Reading an antibody interface on a glyoxalase-like protein

The surface this antibody covers is formed mainly by two helical stretches and the loops beside them. It combines small alanines and other nonpolar side chains with several charged residues. The target is a putative enzyme related to lactoylglutathione lyase, from Geodermatophilaceae, possibly just one domain of it, and the binder is an antibody Fv. All structures and binding outcomes here are computed rather than measured.

Target sequence: MTDVPKPFGMTLQVQVDDLERARRFFCLVLGRAPEFDPQGGDVLAWRVGDGETWLEVVGVTGPVRPLVTRVRFGIDDLNAARATVEAAGTPVSAATSLPGLARWADFTDPWGNQLGFYEVLDAG

Starting design: VH: EVQLVQSGAELKKPGESLKISCKASGYSFTNDLFVWVRQMPGEGLEWMGSIYSEHSDARYSLSFEGRVTFSVDKSTTTAYLQWSSLKVSDSAIYYCARWGFYGGENRFEYPWGQGTLVTVSS VL: DIVMTQSPSSLSASVGDRVTITCRASQSDIFLANWYQQKPGKAPKVLIYATDNLQSGIPSRFSGSGSGSHFTLTISSLQPEDFATYYCQELHFGPRWTFGQGTKVEIK

In silico complex, binder last:
Amino acid sequence: MTDVPKPFGMTLQVQVDDLERARRFFCLVLGRAPEFDPQGGDVLAWRVGDGETWLEVVGVTGPVRPLVTRVRFGIDDLNAARATVEAAGTPVSAATSLPGLARWADFTDPWGNQLGFYEVLDAG
Amino acid sequence: EVQLVQSGAELKKPGESLKISCKASGYSFTNDLFVWVRQMPGEGLEWMGSIYSEHSDARYSLSFEGRVTFSVDKSTTTAYLQWSSLKVSDSAIYYCARWGFYGGENRFEYPWGQGTLVTVSS
Amino acid sequence: DIVMTQSPSSLSASVGDRVTITCRASQSDIFLANWYQQKPGKAPKVLIYATDNLQSGIPSRFSGSGSGSHFTLTISSLQPEDFATYYCQELHFGPRWTFGQGTKVEIK
Repeated sequence: MTDVPKPFGMTLQVQVDDLERARRFFCLVLGRAPEFDPQGGDVLAWRVGDGETWLEVVGVTGPVRPLVTRVRFGIDDLNAARATVEAAGTPVSAATSLPGLARWADFTDPWGNQLGFYEVLDAG
Repeated sequence: EVQLVQSGAELKKPGESLKISCKASGYSFTNDLFVWVRQMPGEGLEWMGSIYSEHSDARYSLSFEGRVTFSVDKSTTTAYLQWSSLKVSDSAIYYCARWGFYGGENRFEYPWGQGTLVTVSS
Repeated sequence: DIVMTQSPSSLSASVGDRVTITCRASQSDIFLANWYQQKPGKAPKVLIYATDNLQSGIPSRFSGSGSGSHFTLTISSLQPEDFATYYCQELHFGPRWTFGQGTKVEIK
């Protein structure tokens, strides 16, 4: 009897219609170059965190089908992330707080994907 | 629309304190960030730092940390730049800017104030 | 510290010329830049944001591009009102956004 494999990771896929503009945008959002960036390819990917969670950015030639389920990236400095993304031309929501625990902010990327950031707060 | 009006030119002596202002008026949306930029006579632009008005969360470039203080009066939407003890080397034009999105089309806006000339001489 | 180096530091050109200004970051993880125009006695004005987005109200003769940490501002056909100083500014994650030293564009 063969044991059923357990999931060990996730990939999250967003679509864009201009992969090079998206490269620049997601390098900024994630603060680094993609770990998967094949020459001549139409997919970029970043490993998010220490586990096997990946953001895949897929270039499509047809209409973009935006991700409408909200995805937030965990980061250490929410206000820096908000300021940086807004300076790059994408509006970001005001921060929402759960005092003493977390805060978050949301944005819609240039291709319509529903994204955001969250920051875990230290107990004060 | 957002307009930034800065306080007038200042003539000061070394060792004096100074607080200059940048008042925002008009519509604004999610971003309440003020940015300060210095321009020394005949030189380029230097980013000094920024402040969010919501929590007075100020961030300074390494060159300016400990040398100036940013603050905001949220009720008047006015940002302030302050020195406790001016030096001759503080003589410059100081700009404020506020980056954000405006109008129903989320038009990106980059308003700058007109600048405040600060002259520090003996 | 990030250094943004503009080339050239100054140039002379005639009305109608194509002008190209470049900006290179000292680090390879700088992916976006803004471009500003400043005339004497005036505040800077944004021309291009996030490398290649033309600001509302800026003429289409201005364009921006980038590859890696190397950025370019192009004026396709220089006009009399374009004689000014131009600055790039890097957009690194985190609000520490360094300006280049400037490029002065003068009448030949």

Numbering runs sequentially along each chain, with no antibody numbering scheme. At the start, the light chain covers the target from R21 to A33, the heavy chain reaches from D77 to P91, and both meet the helix carrying T84 and A87. Each round alters the parent, meaning the best design so far, and is compared with it.

Predicted affinity following heavy-chain H55→D turns out higher. The histidine, in CDR-H2, only grazes target R103, whereas the aspartate forms a salt bridge with it and a hydrogen bond with target N79. A negative side chain plausibly suits this arginine-bearing patch. Nearby, heavy-chain E54 gains a salt bridge with target R82, and heavy-chain N31 leaves target E86 for A94. This design becomes the parent.

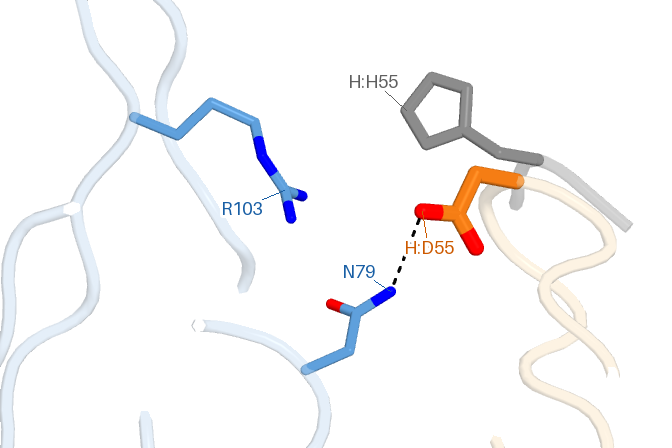
Heavy-chain H55→D beside target N79 and R103, with the old side chain gray, the new one orange and target residues blue. Here and below, any dashes link polar atoms that lie close in one sampled model; the text goes by what most predictions agree on, which may be fewer bonds.

If we introduce heavy-chain D57→G, the prediction is looser binding. This CDR-H2 aspartate also hydrogen-bonds to target N79, and glycine has no side chain to take over. The missing bond is the simplest explanation, though a more flexible loop could contribute. D57 stays.

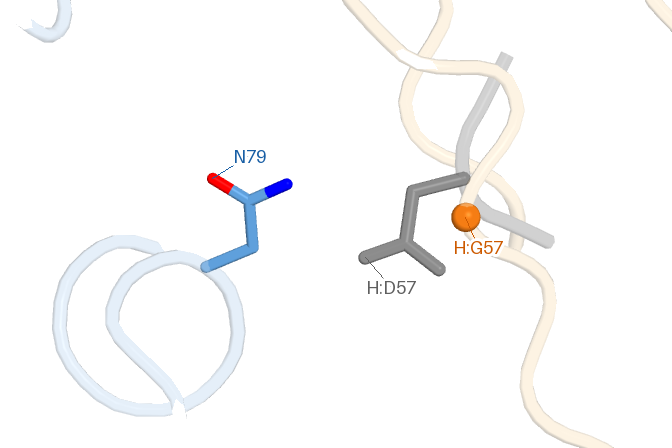
Heavy-chain D57→G near target N79.

For heavy-chain N31→Q/G100→I/Y110→K, predicted binding worsens sharply. In the parent, N31 of CDR-H1 hydrogen-bonds to target R82 and rests against A94, while G100 and Y110 of CDR-H3 brush target E86 and A87 respectively. The variant cannot be placed reliably on the target, so there are no new contacts to interpret. Isoleucine may crowd a spot that fits glycine, but no single substitution can be blamed, and none is kept.

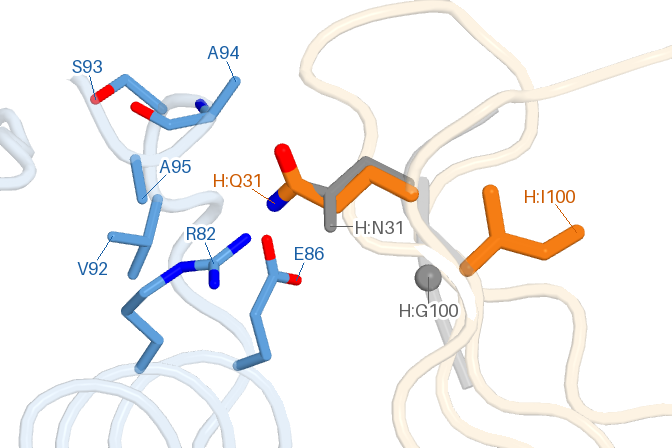
Heavy-chain N31→Q and G100→I, with target R82, E86 and V92 through A95.

Computed affinity following light-chain F93→Q is essentially unchanged. The CDR-L3 phenylalanine lies across target V29, G31, A80, A81 and T84. Glutamine keeps only the G31 contact but hydrogen-bonds to the backbone of target L28 and V29. Polar bonds apparently make up for the lost packing. With no clear gain, the parent stands.

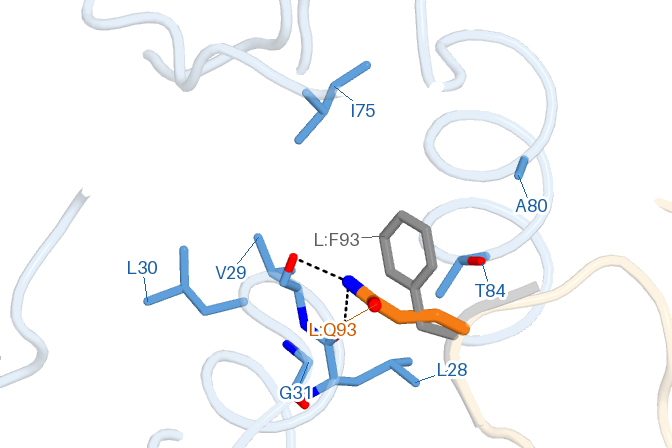
Light-chain F93→Q among target L28, V29, G31, A80 and T84.

With heavy-chain F108→H, we see weaker predicted binding. The CDR-H3 phenylalanine lies against target E86 and G89, while the smaller, more polar histidine makes no lasting contact. Glycine leaves the target backbone exposed, and a broad nonpolar ring probably covers it better. F108 is retained.

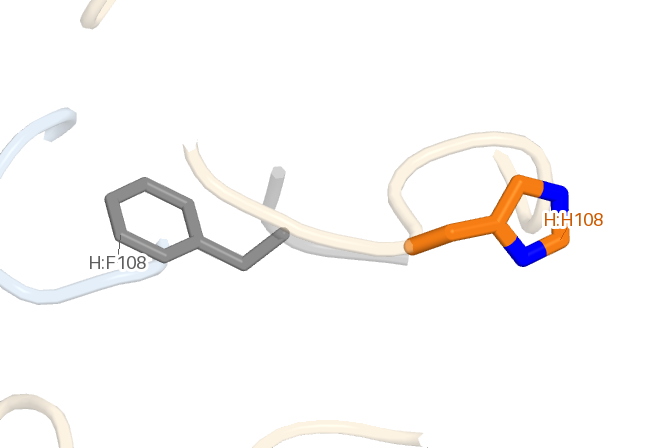
Heavy-chain F108→H, with the old binder laid onto the new pose and no target residue close enough to be drawn.

Next come heavy-chain F101→I and light-chain L91→K/G94→D, and predicted binding worsens greatly. In CDR-H3, isoleucine loses the phenylalanine's hold on target G89, T90 and P91. In CDR-L3, lysine still reaches target A87 but brings a charge to a nonpolar contact, and aspartate loses the glycine's backbone hydrogen bond to target T84. Heavy-chain Y52 also gives up contacts with target R82 and A83. The damage cannot be divided among the substitutions, and all are dropped.

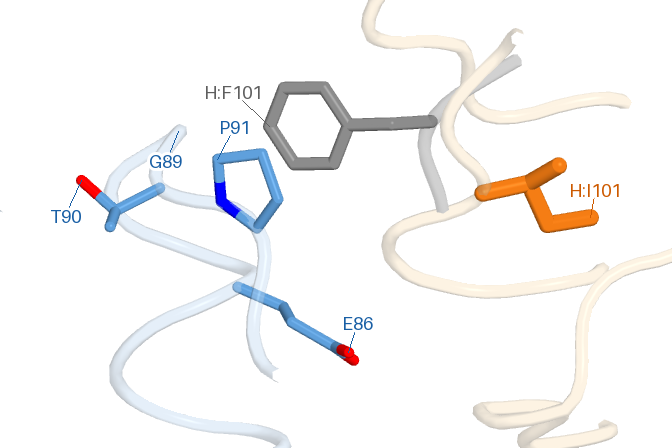
Heavy-chain F101→I beside target E86, G89, T90 and P91.

Modelled affinity following light-chain H92→I comes out lower. The CDR-L3 histidine skims target L28 and T84, and isoleucine skims only T84. Farther away, heavy-chain T30 and N31 gain hydrogen bonds to target E86, while heavy-chain Y52 loses contacts with target R82 and A83. The binder may have shifted, since the local change explains little. H92 stays.

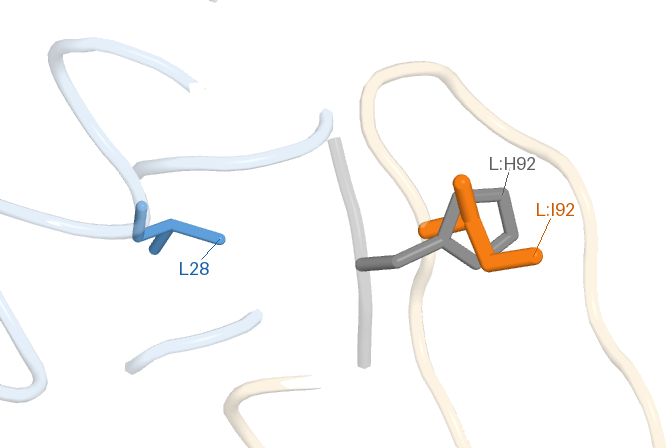
Light-chain H92→I near target L28.

If we introduce heavy-chain Y110→F, predicted binding stays about level. The tyrosine only just reaches target A87 in this parent, and without its hydroxyl the ring has no consistent contact. The hydroxyl seems to contribute little here, and the parent is unchanged.

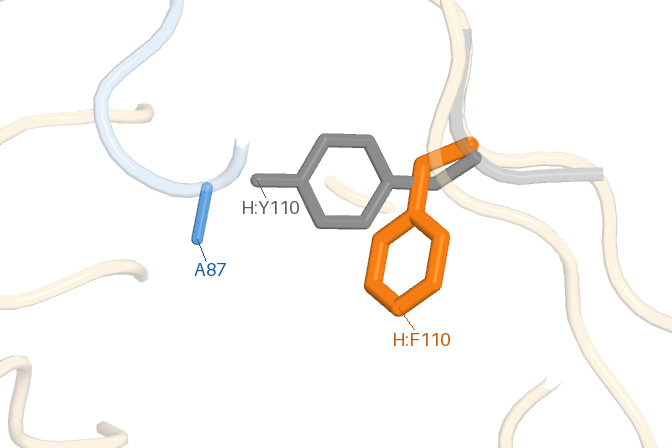
Heavy-chain Y110→F near target A87.

In the case of light-chain P95→L, computed binding worsens. Proline in CDR-L3 touches target A80, and leucine extends this to N79 and A83. However, light-chain L32 loses target A88, light-chain F93 loses target V29, and heavy-chain N31 loses target A94. Proline may hold the loop in a useful shape, which would show why more local contact need not help. P95 is kept.

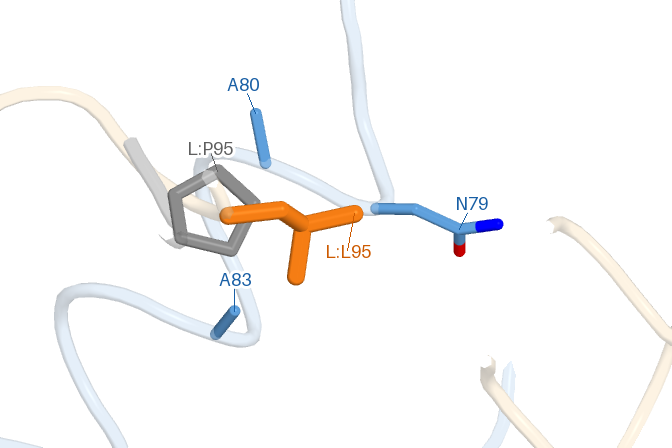
Light-chain P95→L against target N79, A80 and A83.

Predicted affinity following light-chain A50→I is lower. Either side chain at this CDR-L2 position meets target A88, but with isoleucine, light-chain L32 and L91 lose target A88 and A87 respectively. The branched side chain probably holds its neighbours away from the helix. The alanine stays.

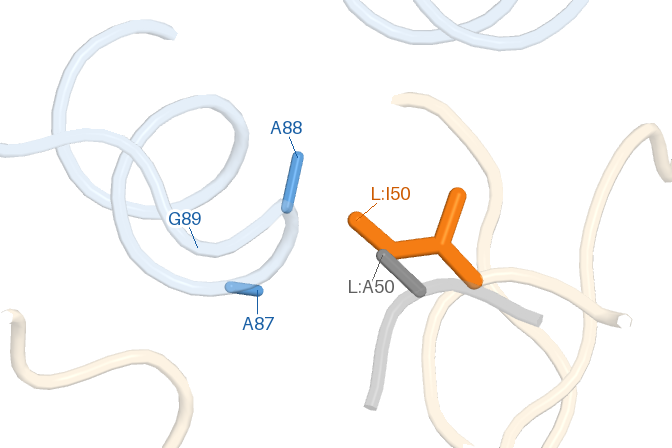
Light-chain A50→I beside target A87, A88 and G89.

If we combine heavy-chain N31→D with light-chain F31→Y/G94→T, binding is expected to remain about the same. Aspartate turns the hydrogen bond with target R82 into a salt bridge. Tyrosine, in CDR-L1, keeps the ring against target C27 and R32 and adds a hydrogen bond to the A33 backbone. Threonine loses the bond to target T84, and neighbouring light-chain F93 loses part of its packing. Gains and losses may cancel, and the parent stands.

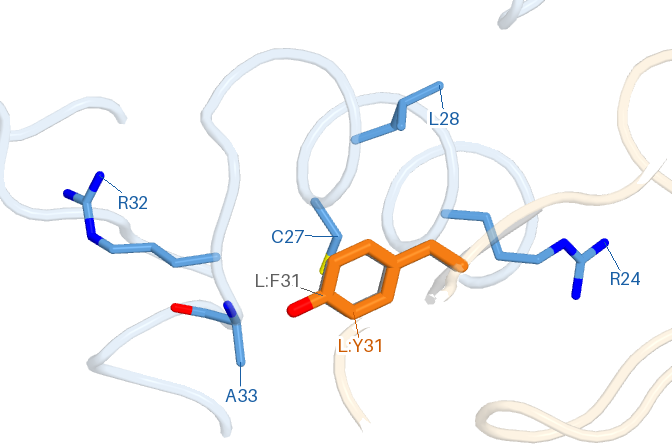
Light-chain F31→Y with target R24, C27, L28, R32 and A33.

For heavy-chain D32→S, predicted binding improves. The CDR-H1 aspartate has no regular partner on the target, and serine makes only glancing contact with target E86, too little to explain the gain. A reasonable inference is that removing a negative charge near that glutamate relieves repulsion. This design becomes the parent.

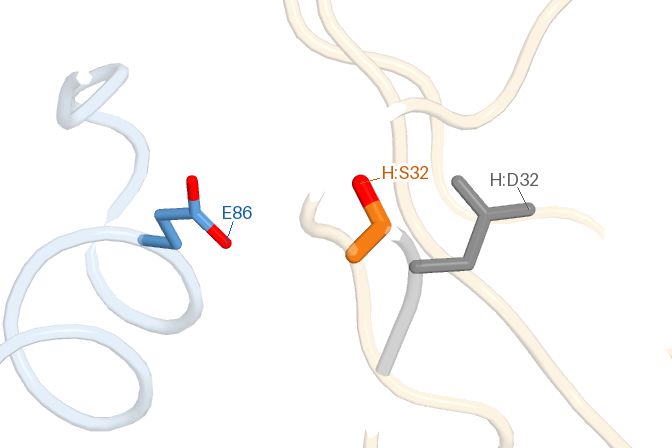
Heavy-chain D32→S near target E86.

Computed affinity following light-chain F31→W/L32→M/W97→F turns out higher. In CDR-L1, tryptophan keeps target C27, R32 and A33 and adds L28. Methionine keeps target R24 and L28 and also reaches F25 and A88, touching both helices. In CDR-L3, the smaller phenylalanine retains target A87 but gives up A83, while light-chain L91 gains target L28. Fuller nonpolar packing around L28 is a plausible cause, though the credit belongs to the set. All three pass into the new parent.

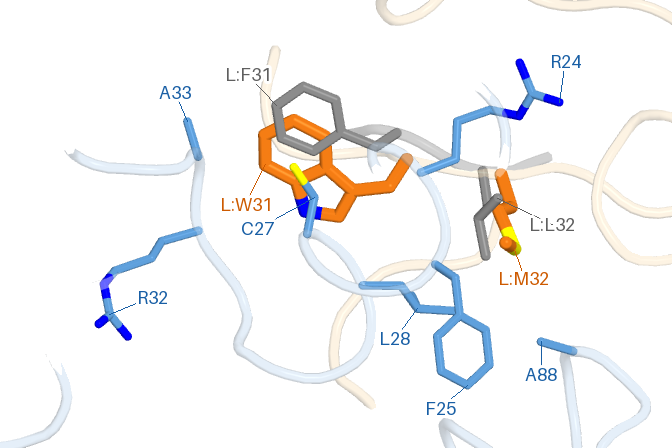
Light-chain F31→W and L32→M against target R24, F25, C27, L28, R32, A33 and A88.

If we introduce heavy-chain E54→I with light-chain L91→W/F93→V, the prediction is much looser binding. Isoleucine removes the salt bridge to target R82. Tryptophan adds target A83 and T84 to the leucine's contacts, but valine keeps only target G31 from the phenylalanine's broad patch. Heavy-chain L33 and Y52 also lose contacts with target A83. Lost charge pairing, crowding and thinner packing could each contribute, and the set is dropped.

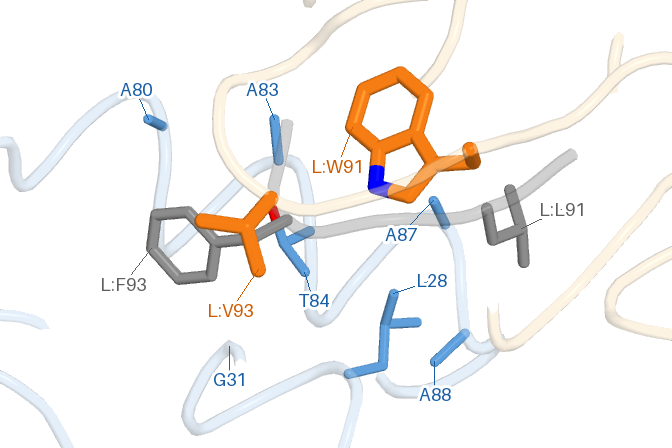
Light-chain F93→V and L91→W among target L28, G31, A80, A83, T84 and A87.

With heavy-chain N31→S/W99→V and light-chain F93→I, predicted binding roughly holds. Serine trades target R82 and A94 for a hydrogen bond to E86, and valine in CDR-H3 touches target E86 where tryptophan touched A87. Isoleucine retains target V29, A81 and T84, and the backbone bond to T84 passes from light-chain G94 to H92. The interface seems to absorb these changes by rearranging, and the parent stays.

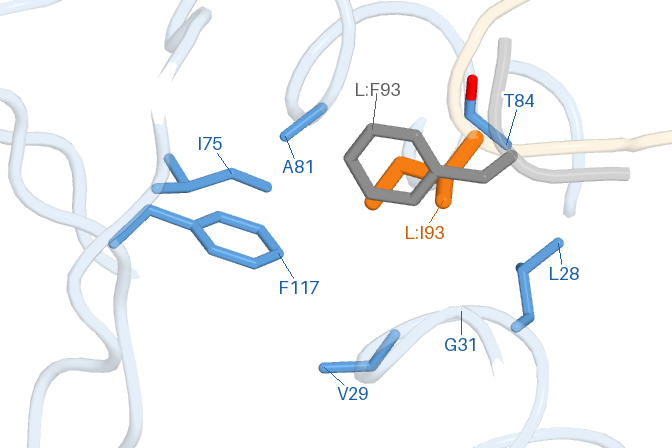
Light-chain F93→I with target L28, V29, G31, I75, A81 and T84.

The best design overall carries heavy-chain D32→S/H55→D and light-chain F31→W/L32→M/W97→F. It is predicted to bind far better than the starting design, and its interface is modelled with confidence.

Final design: VH: EVQLVQSGAELKKPGESLKISCKASGYSFTNSLFVWVRQMPGEGLEWMGSIYSEDSDARYSLSFEGRVTFSVDKSTTTAYLQWSSLKVSDSAIYYCARWGFYGGENRFEYPWGQGTLVTVSS VL: DIVMTQSPSSLSASVGDRVTITCRASQSDIWMANWYQQKPGKAPKVLIYATDNLQSGIPSRFSGSGSGSHFTLTISSLQPEDFATYYCQELHFGPRFTFGQGTKVEIK

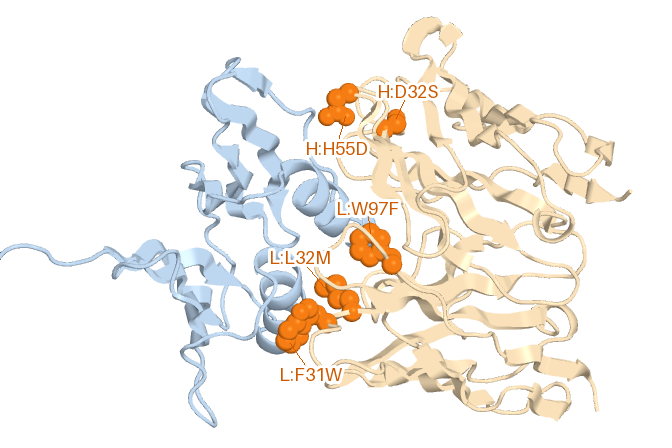
The whole final complex, with the target pale blue, the binder pale orange and side chains that differ from the start as orange spheres.

The predictions favor a binder that pairs polar groups around the target's edges and packs nonpolar ones between them. On the heavy chain, that means aspartate at 55 for target R103 and N79, aspartate at 57 for N79, a neutral serine at 32 near target E86, and phenylalanine at 108 over target G89. The best design also keeps heavy-chain E54 and R59 paired with target R82 and D77, and light-chain D52 with target R21 and R24, although none was tested alone. Around target L28, A87 and A88, the favored combination is light-chain W31, M32 and F97, with small A50 and native H92 and P95 alongside.

Heavy-chain 31 and 110 and light-chain 93 tolerate some variation. The predictions argue against a negative charge near target E86, added bulk at light-chain 50, and loss of the proline at light-chain 95. They also counsel caution at heavy-chain G100 and F101 and light-chain L91, which were changed only in combinations that fared far worse.